Student: The target is a DUF2017 domain-containing protein from Opitutae bacterium, possibly just one domain of it: MIKFDLQVSLSFLEALLPYLGKVLRETSGRFAGERFALPKSGDEDLNAAWREGLIEDGRADRLTFSRLLGNPKLARGQVEIPVDDVDDVLRGMTELRIHLREHGLKSVNDEDLENGRIQIESLQQNVRIAYLGYILLAEMQERLIQEVS

The starting design is a 94-residue minibinder: MSRRGLKALLAKLAREIYKMLKIFISVYYEEAYDFMVEAVDVIIDEVLEEADDDEDDEEIRELLYEFADSFLDIFDEYLPLLSRFSRRRRRRRR

This is the structural model for those sequences.
């Protein structure tokens, strides 16, 4: 069991965790395969095996990550992850961050996001919560990797 | 192994690299690009070793190299946006 505390306020989590749960439901069936399009002359058998496998892998990661989001301790800032789930959770966080980048954060310049040149107060509410969710996921990934190193 | 079997093997091994890549995007690794290049090379070697019959090797080789290029391009395009520390510059510096 990997355990650590998040360094964020509980009121912050009360808003973000339901939002991330909503985002997770919106990504249903779209976690990966569309980004690995093979050339148009690509082989039908290879494409089928690739797509089916990515859908299956993504579904498993979503289930594991969904259990983390549903844990009441997470709402109190307490992260608890079974060692066997760590890789699944890390992959799920990556997929959510990609989704948030492509949809909720589309209006944010890539360079500004990478450099941290973002004034949170100037963002529209829907962009702001996506940014905060993105950063929370990044912080959790970084802490989780530190805890298993 | 049949051609269909070789394609299934390629897809399986590539998915394992893709899963590793999703984890590496979240970490600081000085050697992350080198590791990904080596993993792609290992996949190419494994699939080619399972090809017993030379009659279809040219088509399989073409698929392997096209897939390898596409896969490494994804590492260049998506992964730096999610990393706290981009590794794209290390690949280019080599």
């Amino acid at each position: 069991m990997i355990k650590f505390d998040l360094q964020v306020s509980l009121s912050f989590l009360e808003a973000l965790l339901p939002y991330l749960g909503k985002v997770l439901r919106e990504t249903s069936g779209r976690f990966a395969g569309e980004r690995f399009a093979l050339p148009k002359s690509g082989d039908e058998d290879l494409n089928a095996a690739w797509r089916e496998g990515l859908i299956e892998d993504g579904r498993a990661d979503r289930l594991t990550f969904s259990r983390l989001l549903g844990n009441p301790k997470l709402a109190r800032g307490q992260v608890e992850i079974p060692v066997d789930d760590v890789d699944d959770v890390l992959r799920g966080m990556t997929e959510l961050r990609i989704h948030l980048r492509e949809h909720g954060l589309k209006s944010v310049n890539d360079e500004d996001l990478e450099n941290g040149r973002i004034q949170i107060e100037s963002l529209q509410q829907n962009v702001r919560i996506a940014y905060l969710g993105y950063i929370l996921l990044a912080e959790m990934q970084e802490r989780l990797i530190q805890e298993v190193s | 192994m049949s051609r269909r079997g070789l394609k299934a093997l390629l897809a399986k091994l590539a998915r394992e690299i893709y899963k590793m890549l999703k984890i590496f995007i979240s970490v600081y690794y000085e050697e992350a690009y080198d590791f990904m290049v080596e993993a792609v090379d290992v996949i190419i070697d494994e699939v080619l070793e399972e090809a017993d019959d030379d009659e279809d090797d040219e088509e399989i080789r073409e698929l392997l190299y096209e897939f390898a290029d596409s896969f490494l391009d994804i590492f260049d395009e998506y992964l730096p946006l999610l990393s706290r520390f981009s590794r794209r510059r290390r690949r280019r510096r080599r």

How does it sit on the target?

Tutor: Mainly through its first and third helices. On the first, binder A11 and A14 lie against target A49 and W50 respectively, while binder K7, R15 and K22 form salt bridges with target D43, D57 and E95. From the third, binder F67 rests on target L38 and W50, and binder L82 on target R97 and I98. Every structure here, and every gain or loss in binding, is a computational estimate rather than a measurement.

Student: Hypothetically, would K to Y at position 22 make the binder worse or better?

Tutor: Worse, by prediction. K22 lies along target R91, T94 and E95, with a backbone hydrogen bond to T94 and a salt bridge to E95. With tyrosine, the binder has no reliable placement. A rigid, neutral ring probably cannot replace that flexible, charged chain.

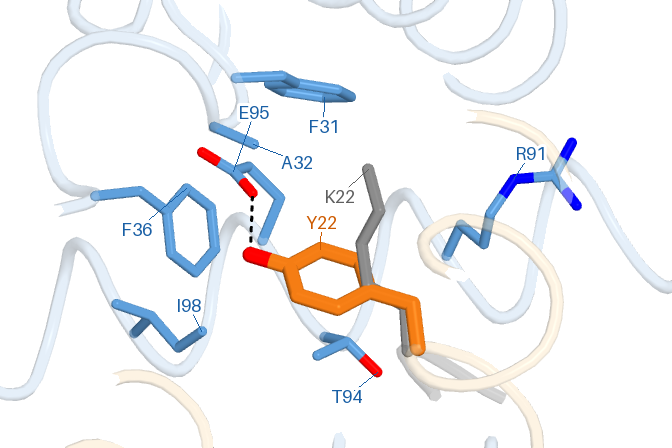
K to Y at position 22 near target R91, T94 and E95, with the old side chain gray, the new one orange and target residues blue. In every panel, a dashed line is a polar contact in that particular model; some don't hold up in repeat predictions, and the text doesn't count them.

Student: If R to K at position 15 were the only difference, would predicted binding stay the same?

Tutor: No, it would decrease. Lysine keeps the salt bridge to target D57 and the contact with G53, but lets go of W50 and L54. Arginine's longer reach and flat end seem to supply packing as well as charge.

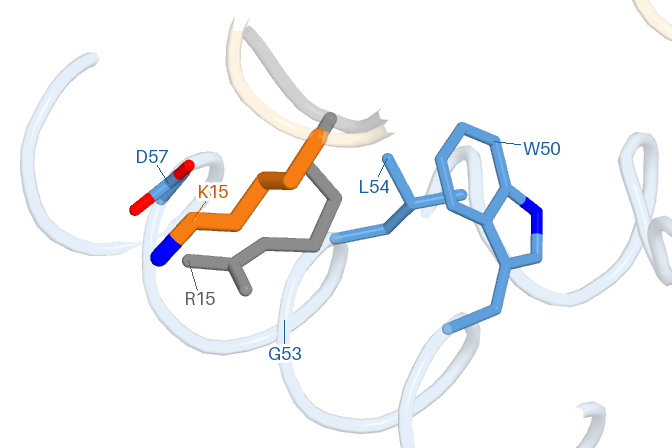
R to K at position 15, with target W50, G53, L54 and D57.

Student: How would you characterise the impact of F to I at position 85?

Tutor: The modelled bound state is greatly stabilised, and this variant becomes the current lead. F85, in the third helix, has no lasting contact with the target. Isoleucine nestles against target T94, R97, I98 and Y134 and makes a backbone hydrogen bond to R97. The compact, branched side chain apparently fits where the ring does not.

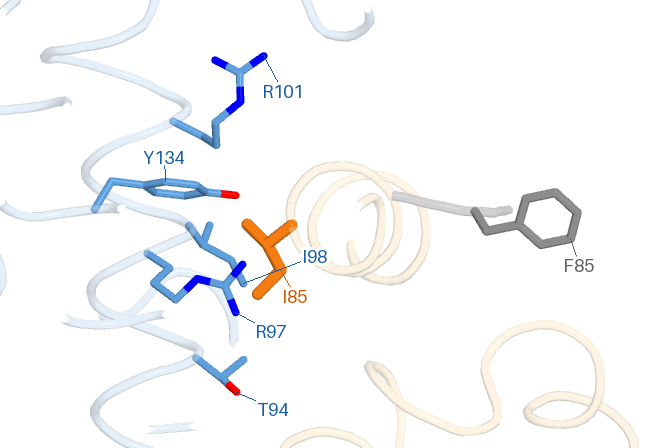
F to I at position 85, with the old binder overlaid on the new pose beside target T94, R97, I98 and Y134.

Student: Could A to V at position 11, together with F to H at position 67, weaken the interaction?

Tutor: Yes, it likely weakens it greatly. In the current lead, A11 touches target A49 and W50, and F67 touches target P39 and L46. The variant finds no dependable pose. Valine may crowd its site, and histidine may be too polar for its neighbours, but their effects cannot be separated.

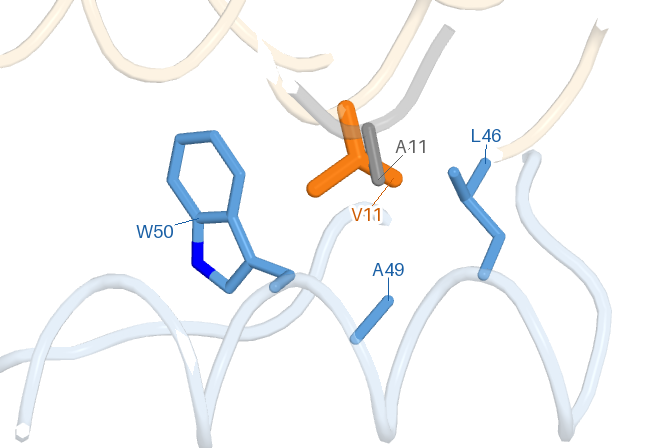
A to V at position 11, with target L46, A49 and W50.

Student: Would K to R at position 19, with L to S at position 82, be worse or better?

Tutor: Far worse, in the prediction. Like lysine, R19 lies against target D57 and the similarly charged R91. L82 only grazes target T94 and I98, and serine only grazes R101. The binder shifts, but these small contact changes do not reveal which edit is responsible.

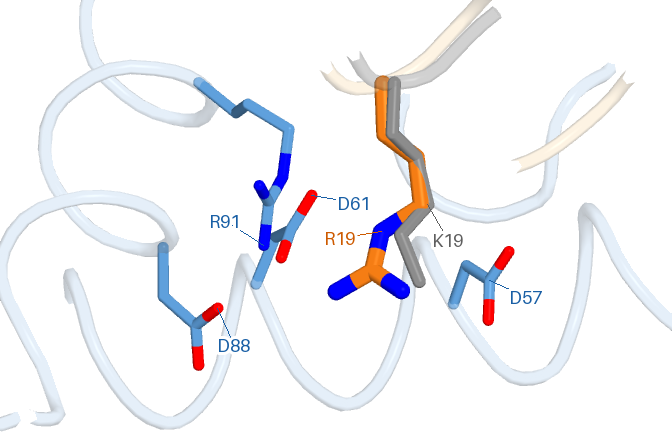
K to R at position 19, with target D57, D61, D88 and R91.

Student: With only A to L at position 11, would predicted binding remain the same?

Tutor: No, it would fall sharply. Leucine still touches target A49 and W50, but the binder moves: its K7 loses the salt bridge to target D45, and its R15 leaves target L54. The extra bulk probably pushes the first helix out of place.

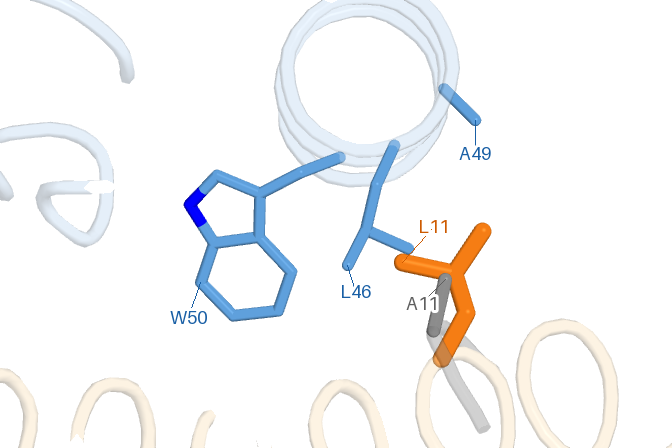
A to L at position 11, with target L46, A49 and W50.

Student: What do R to K at position 15 and S to Q at position 70 do to the bound state?

Tutor: They strongly destabilise it in the model. K15 keeps its salt bridge to target D57 but again loses L54. Q70, in the third helix, stays on target P39 and trades K40 for S41, hydrogen bonding to its backbone. That new bond does not rescue the pair. Lysine alone is unfavourable in the starting design, so it plausibly contributes here.

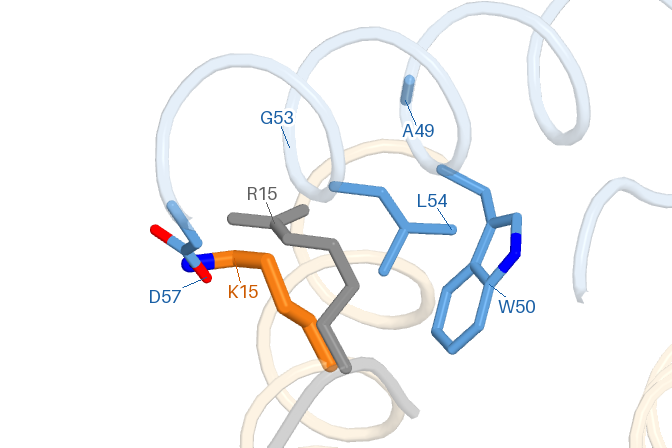
R to K at position 15, with target W50, G53, L54 and D57.

Student: Could A to F at position 14, plus R to L at position 89, weaken the interaction?

Tutor: Yes, it is expected to. A14 packs against target W50, which the much larger phenylalanine hardly reaches. Position 89, in the binder's tail, goes from no stable contact to brushing target A138. The ring may not fit beside W50, though neither edit is isolated.

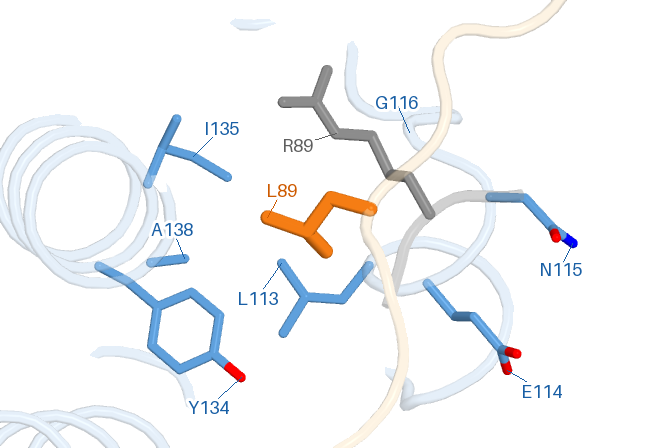
R to L at position 89, with target E114, Y134, I135 and A138.

Student: Would F to N at position 24 and R to G at position 89 make it worse or better?

Tutor: Better, by prediction, and both edits join the current lead. Neither loop position holds on to the target before or after, and binder Y18 even loses its contact with target W50. The contacts do not explain this gain.

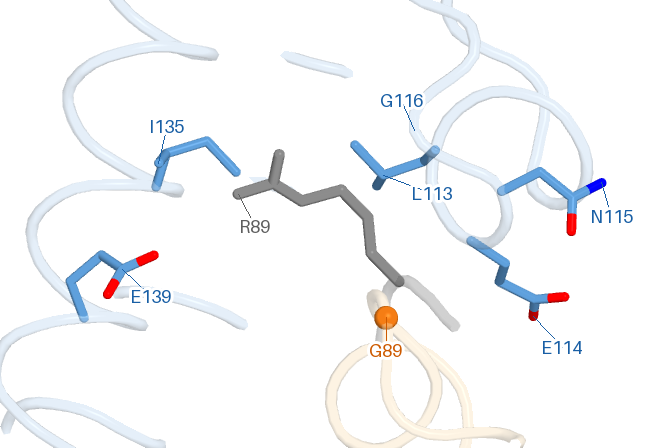
R to G at position 89, with target L113, E114, I135 and E139.

Student: If A to G at position 11 were the only edit, would predicted binding hold?

Tutor: No, it would drop steeply. Alanine's methyl group rests on target A49 and W50, whereas glycine merely skims L46 and W50. Glycine also tends to loosen helices. With leucine also unfavourable, the site seems to suit a side chain just alanine's size.

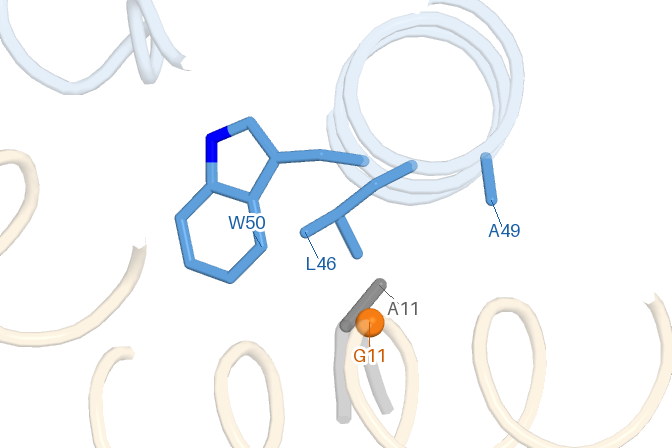
A to G at position 11, with target L46, A49 and W50.

Student: What is the impact of K to M at position 19?

Tutor: The computed bound state is much less stable. Methionine still lies against target D57 and R91, but cannot form the salt bridge that lysine makes with D57 in the current lead. That pairing appears to outweigh any repulsion from R91.

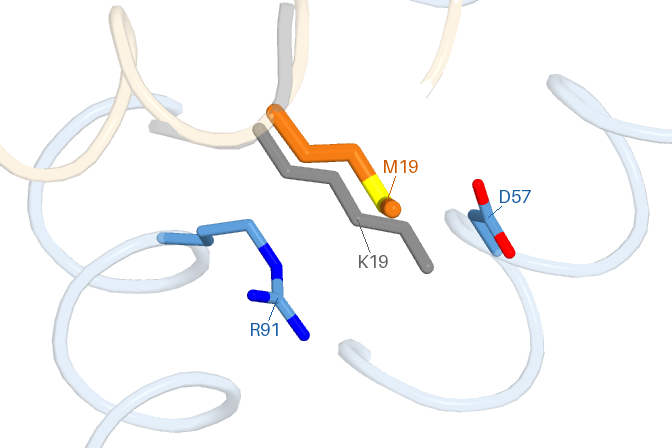
K to M at position 19, with target D57 and R91.

Student: Could F to N at position 67 weaken the interaction?

Tutor: Yes, it likely does. F67 covers target P39, L46 and W50. Asparagine keeps no consistent contact, and the binder adopts a different pose. A short polar side chain seems poorly suited to this hydrophobic patch.

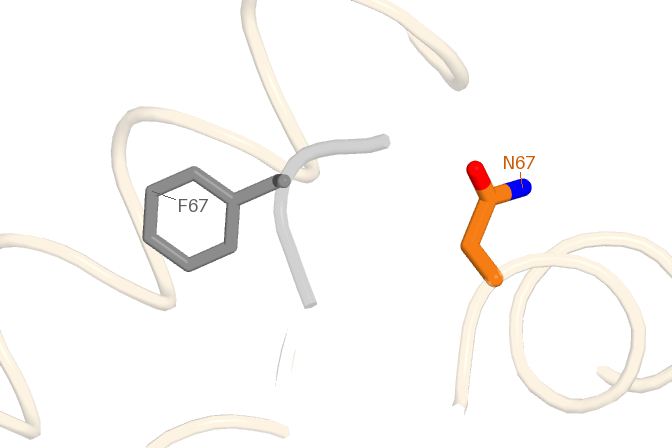
F to N at position 67, with the old binder overlaid on the new pose and no target residue near enough to draw.

Student: Would E to G at position 77, with R to F at position 84, be worse or better?

Tutor: The prediction is far worse. Glycine gives up E77's contact with target F36. F84 touches target D110, L113, E114 and Y134, but R84's salt bridge to D110 and contact with R101 are gone. The lost charge pair could matter, as could glycine within the third helix.

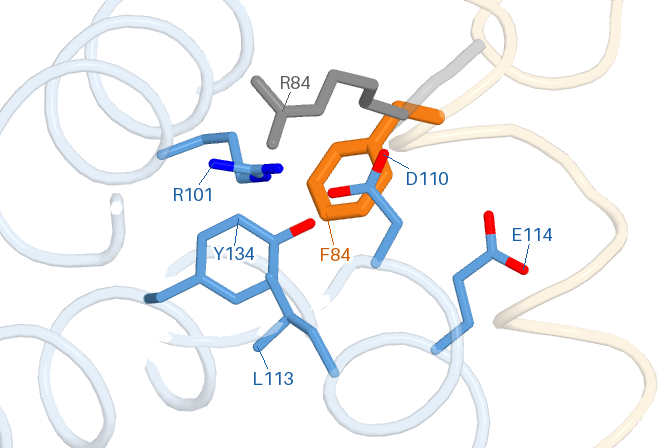
R to F at position 84, with target R101, D110, L113, E114 and Y134.

Student: With just F to M at position 67, would predicted binding be unchanged?

Tutor: No, it would decrease greatly. Methionine keeps target L46 but loses P39 and W50, and binder A14 also comes away from W50. Being hydrophobic is apparently not enough here; the broad ring probably spans the patch in a way a thin chain cannot.

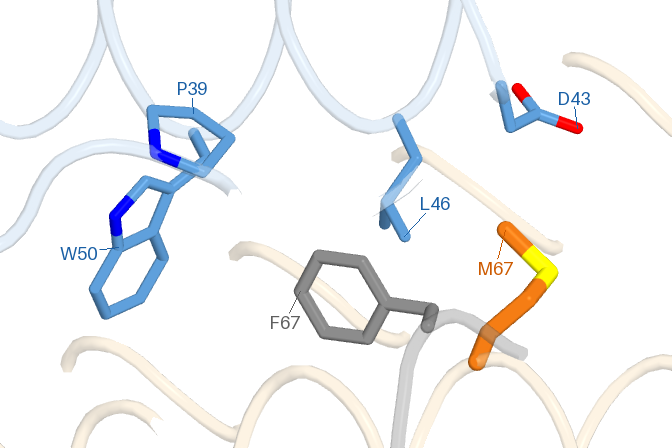
F to M at position 67, with target P39, D43, L46 and W50.

Student: How do I to L at position 23 and L to I at position 63 affect the bound state?

Tutor: They are predicted to stabilise it, and both enter the current lead. L23 touches the same target D87, L90 and R91 as before, while I63 keeps target D43 and loses L46. Binder K22 gains packing on target T94 and E95, and binder I85 on target R101. The altered branching may let the helices settle better, but neither edit can take the credit alone.

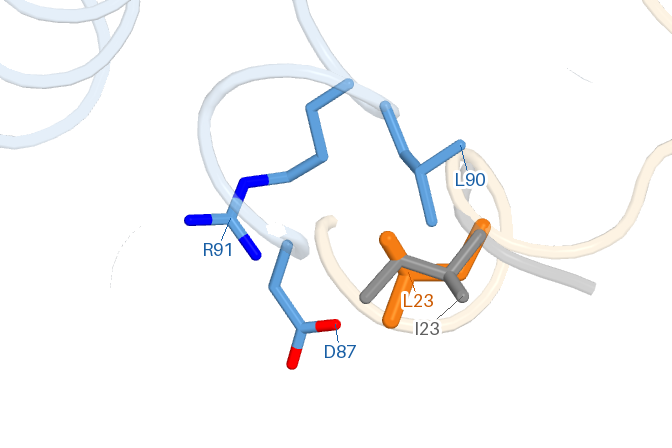
I to L at position 23, with target D87, L90 and R91.

Student: Could I to Y at position 63, with R to Y at position 94, weaken the interaction?

Tutor: Yes, weaker binding is expected. Position 63 moves from target D43 to L46, and the binder's last residue stays free of the target either way. The pose shifts, breaking the salt bridges from binder R4 to target D45 and binder K7 to target D43, although binder R3 picks up D43. Bulk at position 63 is a plausible but unproven cause.

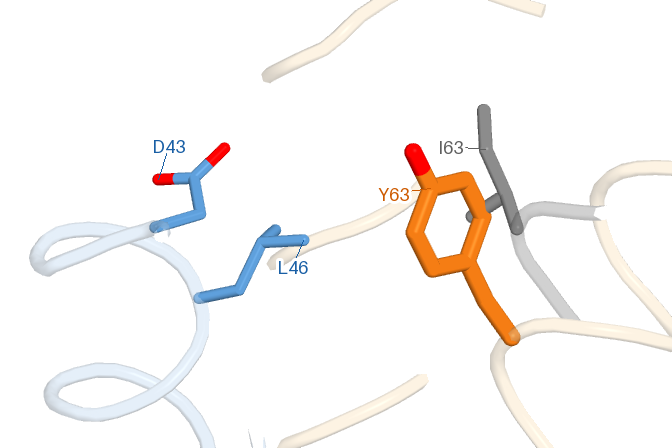
I to Y at position 63, with target D43 and L46.

Student: Would L to Y at position 81 and G to F at position 89 be worse or better?

Tutor: Far worse, as modelled. L81 sits against target I98 and E102, while tyrosine just brushes D110. F89 lightly meets target A138 and E142, where glycine has no regular contact. The binder shifts, and its I85 loses target T94 and R101. Either ring might unseat the third helix.

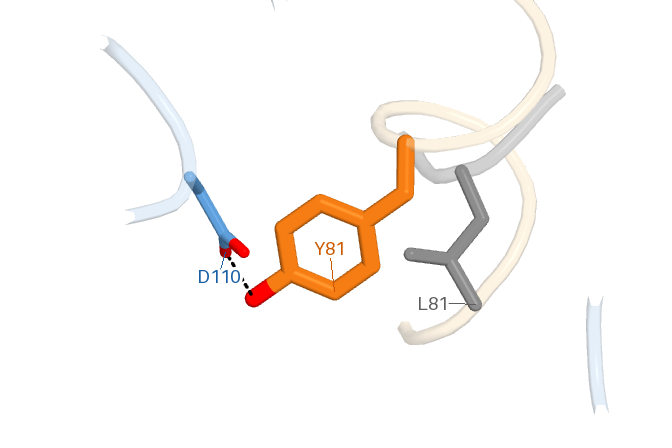
L to Y at position 81, with the old binder overlaid on the new pose near target D110.

Student: If L to R at position 82 were the only difference, would predicted binding stay the same?

Tutor: No, it would decrease sharply. Leucine only grazes target T94 and I98, and arginine only grazes R97, yet the pose shifts and binder Y78 loses its hydrogen bond to target E95. Leucine may support the third helix's position in a way that polar side chains cannot, which would also fit the serine variant.

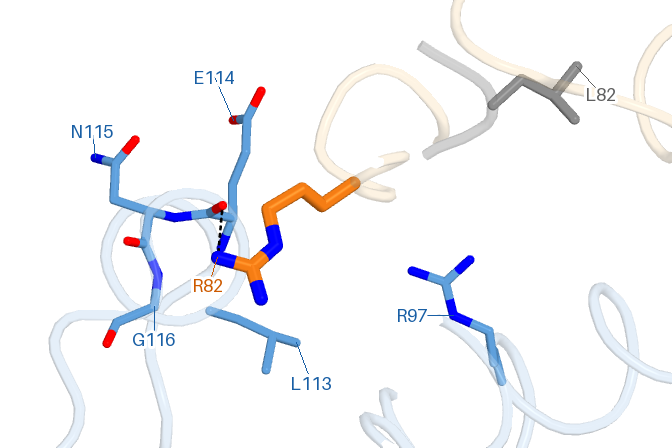
L to R at position 82, with target R97, L113 and E114.

Student: Which design comes out best overall?

Tutor: The one carrying I to L at position 23, F to N at position 24, L to I at position 63, F to I at position 85 and R to G at position 89. It is predicted to bind far better than the start, with a confidently modelled interface: MSRRGLKALLAKLAREIYKMLKLNISVYYEEAYDFMVEAVDVIIDEVLEEADDDEDDEEIREILYEFADSFLDIFDEYLPLLSRISRRGRRRRR

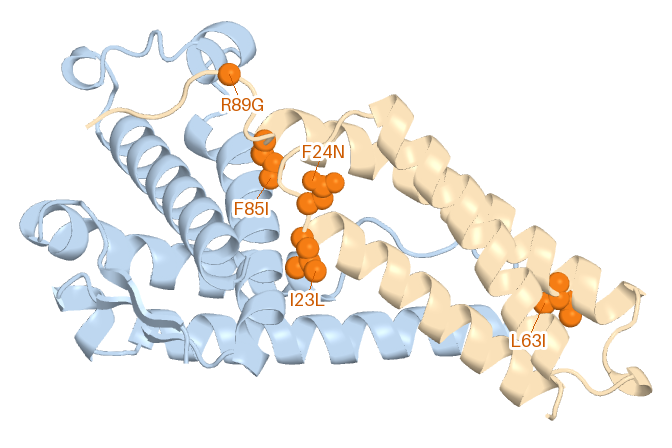
The final complex, with the target pale blue, the binder pale orange and side chains that differ from the start as orange spheres.

Student: So what does this target want from a binder?

Tutor: The predictions favor close hydrophobic fit alongside well-placed positive charges. Around target L46, A49 and W50, they favor alanine at binder position 11, phenylalanine at 67 and probably a small residue at 14. Against target T94, R97, I98 and Y134, they favor isoleucine at binder position 85, with leucines retained at 81 and 82.

For charge, they favor binder R15 and K19 at target D57, and binder K22 at target E95. The best design also pairs binder R4 and K7 with the target's acidic D43–D45 stretch, and binder R84 with target D110, though no variant isolates those.

They argue against enlarging or shrinking binder position 11, replacing the ring at 67 with a thinner or polar side chain, neutralising 19 or 22, swapping arginine for lysine at 15, and putting arginine at 82.